The target is a DUF1508 domain-containing protein from Chitinophaga, and the sequence used here may represent just one domain of it. Its site consists mainly of two histidine-bearing loops and the beginning of an adjacent helix.

Target sequence: MCKFVIKTGKHHQLFFDLKTDDGTVLITSDAFHTKAACNSGIEALKAVARDDNKFERMKAATEHYYFTVKGSNGKQIAKSVLFPTPAERNAAIKSIEAEAHDAAVVEE

The starting minibinder, 70 residues long: SREEAAKERLYQAFLRYRKQHRGEFPDDDEALARFAEAMASPESLAKLGMTAAELNDYMGDLMERVMANQ

All structures and outcomes below are computed predictions, and none has been tested by experiment.

The binder meets the site with two helices. From helix 2, D29 and E30 hydrogen-bond to target H11 and H12 respectively, A33 rests on H12, A36 lies against H33, and E37 reaches T34 and K35. From helix 4, N56 engages target F32, H33 and A37, M59 touches H33, and M63 sits against H11 and Q13. Each design is made from the best design so far and compared with it.

The first swap, D29E, is predicted to be tolerated, with no clear gain, so it is not kept. Glutamate, one methylene longer, lies against target H11 and hydrogen-bonds to it just as aspartate does, although binder E30 loses its bond to target H12.

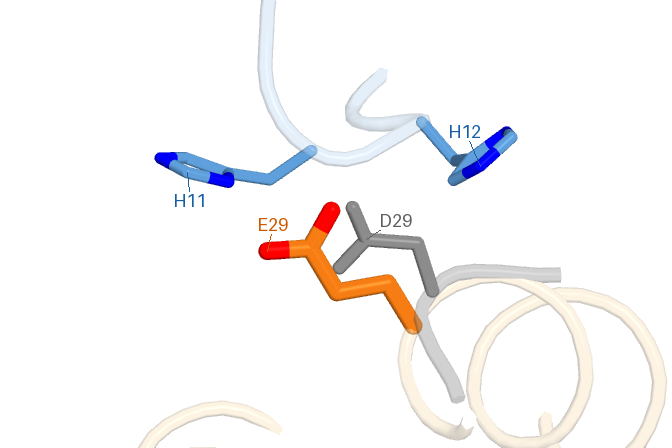
D29E beside target H11 and H12, with the old side chain in gray, the new one in orange and target residues in blue. Only one of the repeated predictions is pictured each time, with dashes for its possible hydrogen bonds; the text goes by what most predictions agree on, which may be fewer bonds.

With E37N, predicted affinity decreases. The shorter, neutral asparagine still touches target T34 and bonds to the backbone of K35. The losses lie elsewhere: binder A36 leaves target H33, and binder N56 leaves target F32. Keeping the bond with a shorter side chain may shift how the binder sits.

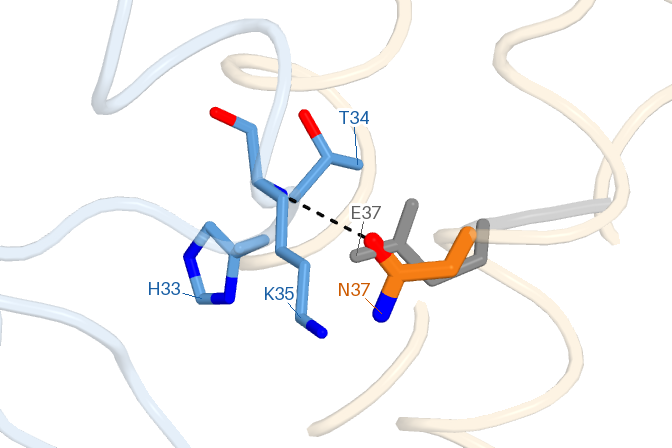
E37N with target H33, T34 and K35.

M63Y, on helix 4, is predicted to be damaging. Tyrosine adds a hydrogen bond to target H11 but gives up methionine's contact with Q13. Meanwhile binder A40 meets target T34, and binder A36 parts from target H33. An extra hydrogen bond need not improve the interface as a whole.

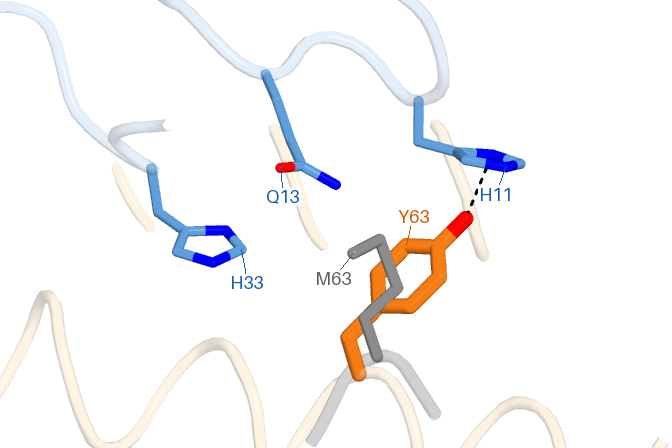
M63Y near target H11, Q13 and H33.

Combining N56V and M59H sharply decreases predicted affinity. The binder can no longer be placed reliably, so its new contacts are unknown. Valine cannot reproduce asparagine's side-chain bond to the backbone of target H33, and histidine may fit against H33 less well than flexible methionine. Either swap could be responsible.

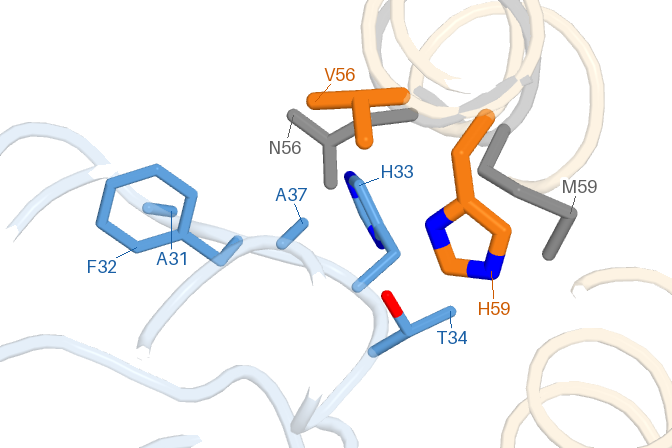
N56V and M59H laid onto the earlier pose, with target A31 to T34 and A37.

D29S together with M59Y is predicted to be severely damaging, and the docking becomes uncertain. Serine has less reach than aspartate toward target H11 and no charge, while tyrosine brings a bulky ring to the contact with target H33. Their effects cannot be separated.

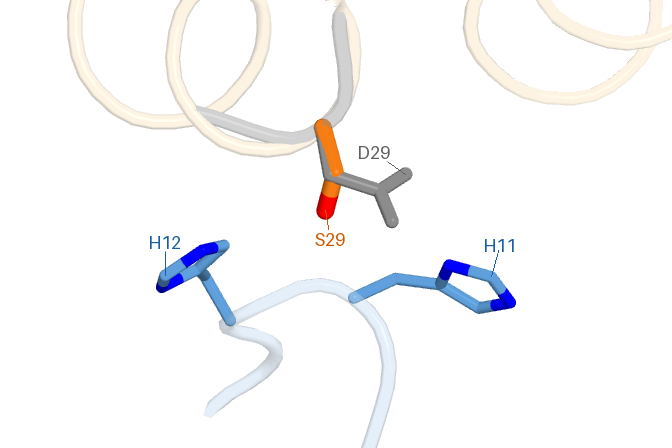
D29S laid onto the earlier pose, beside target H11 and H12.

The next design pairs A36Y with M63F, and predicted affinity falls steeply. No dependable complex emerges. Binder A36 originally meets target H33 with only a methyl group, so tyrosine may crowd it. Alternatively, a rigid phenylalanine may not follow methionine's path along target H11 and Q13.

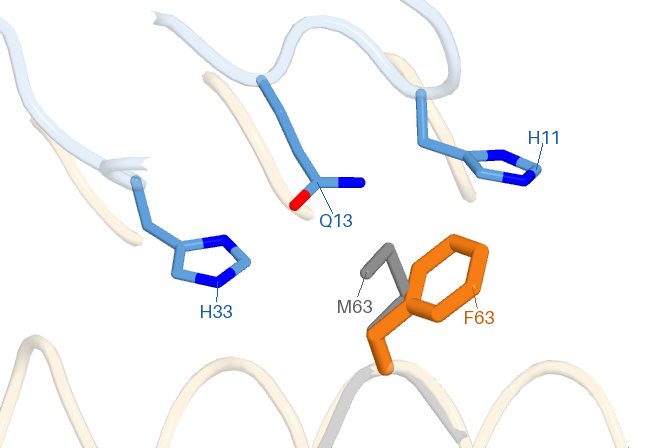
M63F superimposed on the earlier pose, with target H11, Q13 and H33.

E37W on its own is predicted to be highly damaging, leaving the binder's position unresolved. Glutamate can accept a hydrogen bond from the backbone of target K35. Tryptophan has no comparable acceptor, and its large ring system may also be hard to accommodate beside T34.

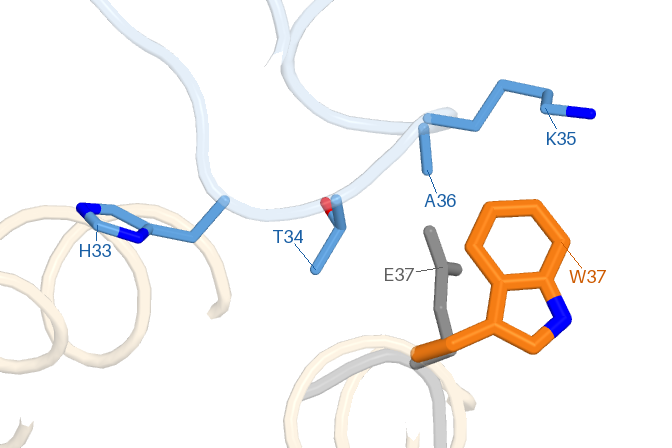
E37W laid onto the earlier pose, with target H33, T34, K35 and A36.

When D29E is joined by A46K, predicted affinity is essentially unchanged, and neither swap is kept. E29 preserves the interactions with target H11, while position 46, on helix 3, has no lasting target contact as either residue. Binder A36 and M63 lose touch with target H33 and H11 respectively, at no evident net cost.

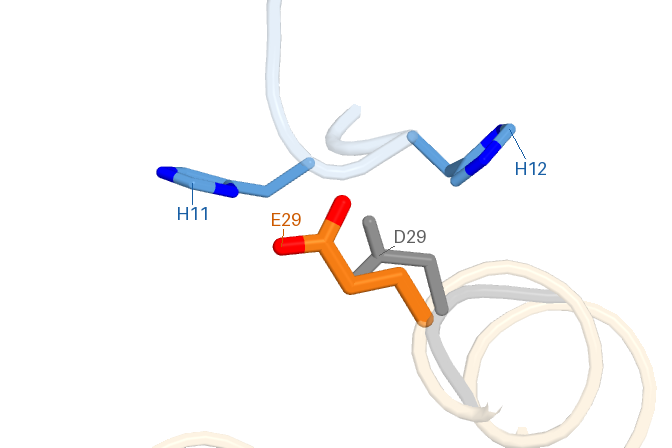
D29E with target H11 and H12.

D29P brings a large decrease in predicted affinity, with no trustworthy placement of the binder. Proline removes the carboxylate that can bond to target H11. It also constrains the backbone, which could disturb this part of helix 2.

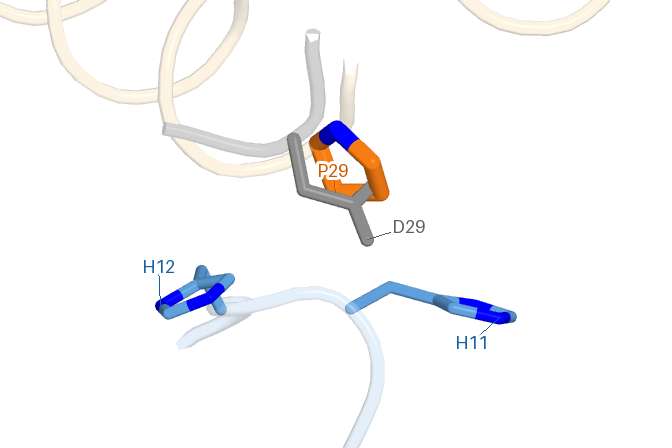
D29P next to target H11 and H12.

The charge reversal E37R is predicted to be very damaging, and the binding geometry is left in doubt. Arginine's side chain donates hydrogen bonds, so it probably cannot replace glutamate at the backbone of target K35. A positive charge near that lysine may add to the cost.

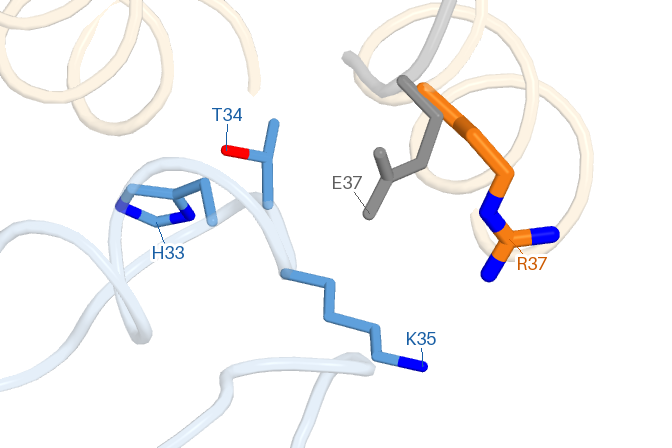
E37R alongside target H33, T34 and K35.

Predicted affinity also drops heavily with A36R. There is no reliable complex to inspect, but a long, charged side chain plausibly fits poorly where the binder's alanine rests on target H33. Limited room would be consistent with the earlier design containing A36Y.

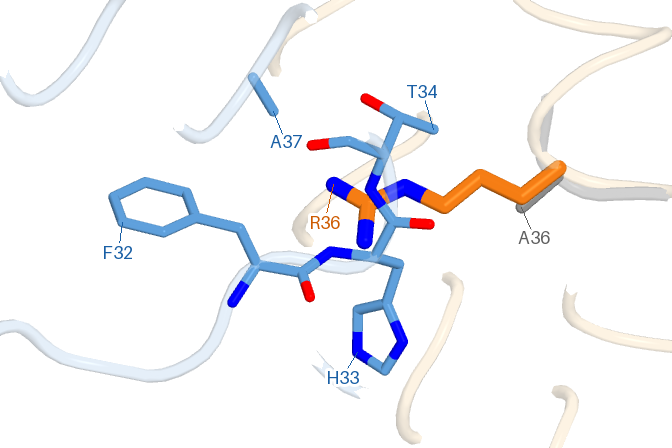
A36R overlaid on the earlier pose, with target F32, H33, T34 and A37.

A40G and N56K together are predicted to be severely damaging, and the binder finds no well-defined position. Binder A40 only grazes target T34, though glycine could loosen helix 2. Lysine probably cannot match asparagine's fit against target F32, A37 and the H33 backbone. Neither explanation is tested separately.

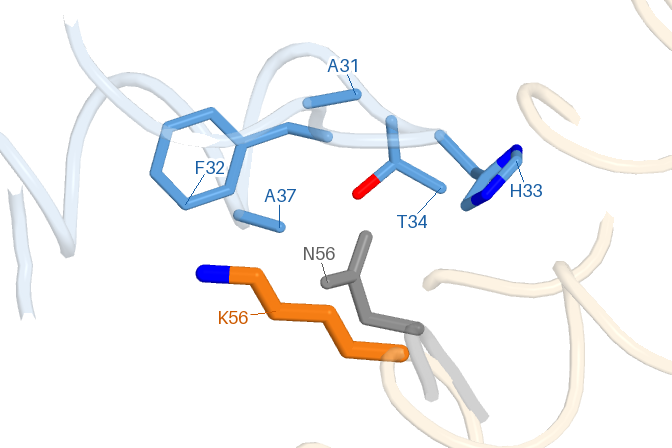
N56K laid onto the earlier pose, with target A31 to T34 and A37.

M59Q greatly decreases predicted affinity, again without a dependable docking. Glutamine is close to methionine in length but ends in a polar amide, which suggests that target H33 is better met here by a nonpolar surface. The starting sequence is still the best design so far.

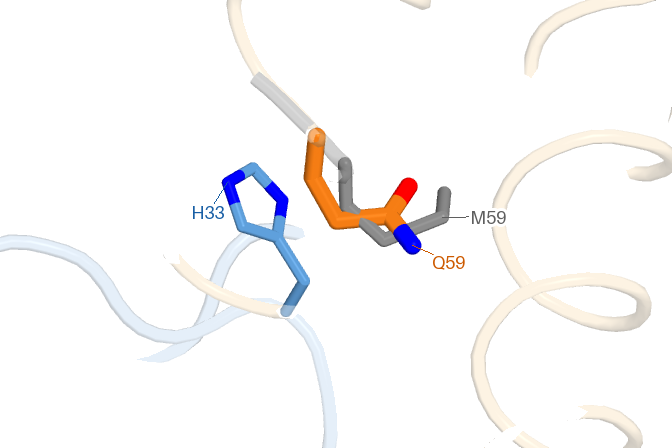
M59Q beside target H33.

A13L and A53L together greatly increase predicted affinity, and both are carried forward. On helix 4, A53 makes no steady target contact, whereas L53 reaches F32, A37 and S40. Binder A52 and A40 also settle against target A36 and T34 respectively, while binder A36 leaves target H33. Leucine plausibly helps by covering a largely nonpolar patch beyond alanine's reach. Position 13, on helix 1, has no steady target contact before or after, but it could support the binder's fold, so the gain belongs to the pair.

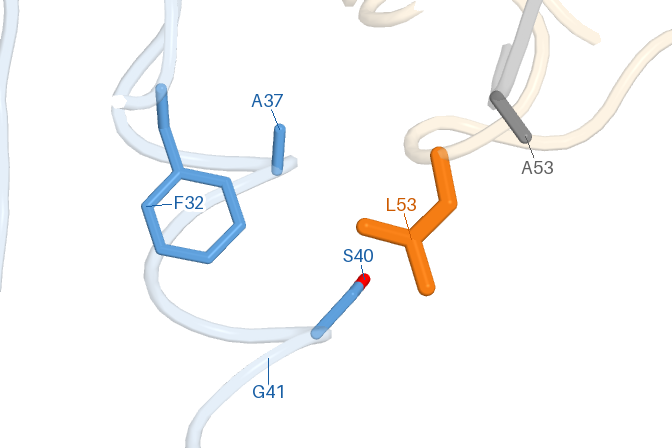
A53L with target F32, A37, S40 and G41.

On this new background, E37G is predicted to be strongly damaging. Glycine only brushes target T34, and the bond to the K35 backbone disappears. Taken with asparagine, tryptophan and arginine, this suggests that the position needs glutamate's particular combination of reach and a charged acceptor.

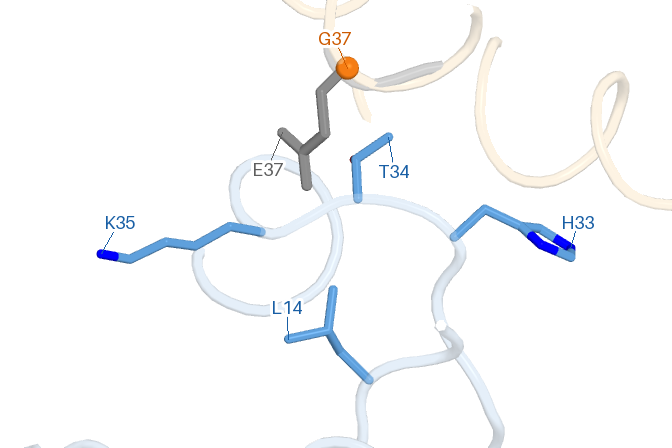
E37G near target L14, H33, T34 and K35.

With L53I, predicted affinity decreases. Leucine lies against target F32, A37 and S40, but isoleucine merely skims S40. Binder A52 also loses target A36, although binder N56 gains contact with target H33. The two isomers differ in where they branch, so shape appears to matter beyond hydrophobicity.

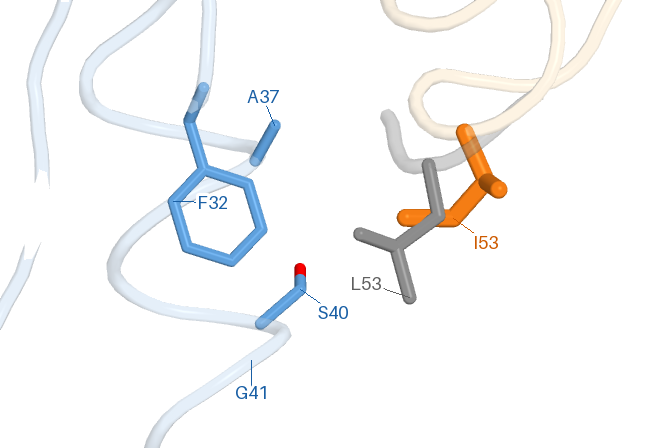
L53I with target F32, A37, S40 and G41.

The pair A52S and M63H is predicted to be damaging. Serine trades alanine's close fit on target A36 for glancing contacts with T34, A36, A37 and S40. Binder M63, by now only lightly touching target H33, becomes a histidine with no steady contact, and binder L53 slips off target F32. Both swaps add polarity, and either may loosen the packing.

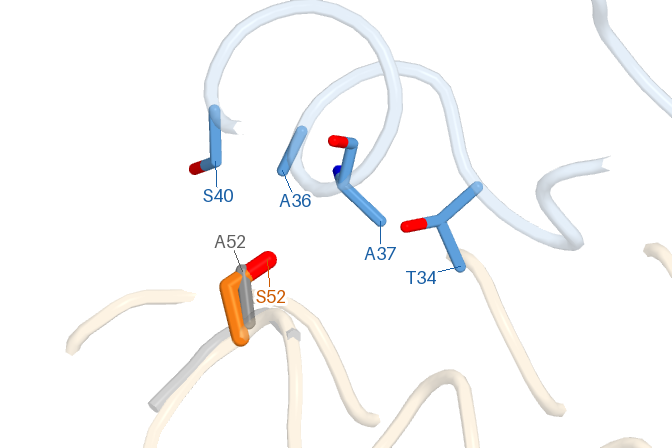
A52S among target T34, A36, A37 and S40.

D29E, now made alongside L13 and L53, is predicted to be advantageous and is kept. Glutamate retains the packing and hydrogen bond at target H11 and also lies against H12, which may explain the gain. The same swap is neutral in the starting design, so its value depends on the rest of the binder.

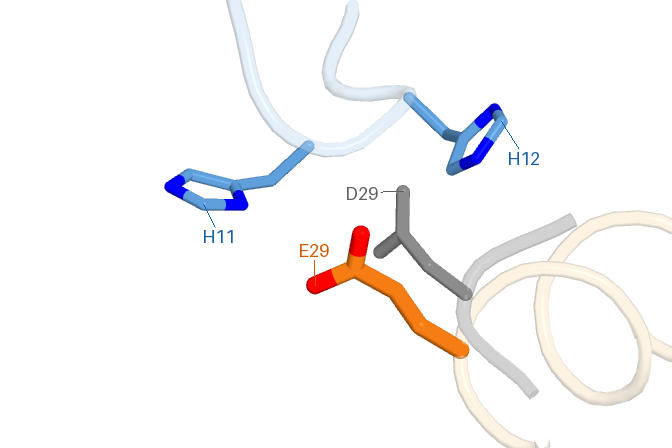
D29E adjacent to target H11 and H12.

The best design overall therefore carries A13L, D29E and A53L. Its predicted affinity is far above that of the start, and its interface is modelled with confidence.

Final sequence: SREEAAKERLYQLFLRYRKQHRGEFPDDEEALARFAEAMASPESLAKLGMTALELNDYMGDLMERVMANQ

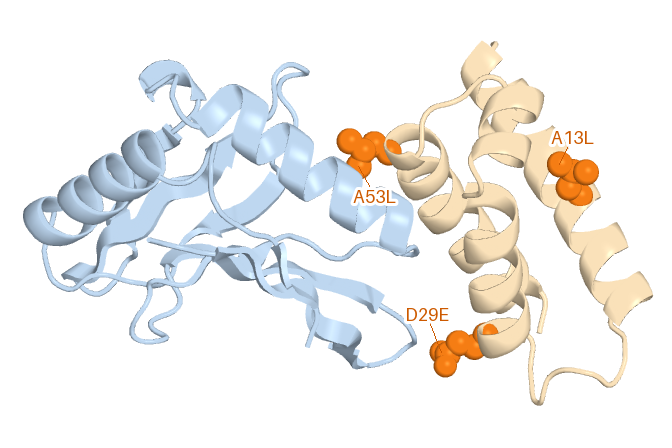
The whole final complex, with the target in pale blue, the binder in pale orange and the side chains changed from the start as orange spheres.

Against this target, the predictions favor acidic side chains along binder helix 2: E29 and E30 for target H11 and H12, and especially E37 for T34 and the backbone of K35. Alanines at binder positions 33 and 40 lie close against the same loops.

On helix 4, they favor leucine at 53 over target F32, A37 and S40, and flexible, nonpolar methionine at 59 against target H33. Binder N56 supplies a compact amide for the target H33 backbone, and binder A52 a small nonpolar contact with target A36, though both are changed only in pairs. In the final model, binder M63 also rests on target H33, and binder D57 forms a salt bridge with target K75 whose importance is untested.

The predictions argue against replacing binder E37, and against proline at 29, arginine at 36, isoleucine at 53, glutamine at 59 and tyrosine at 63. Overall, they favor keeping the hydrogen bonds to the target's loops while extending well-shaped nonpolar contact onto the neighboring helix.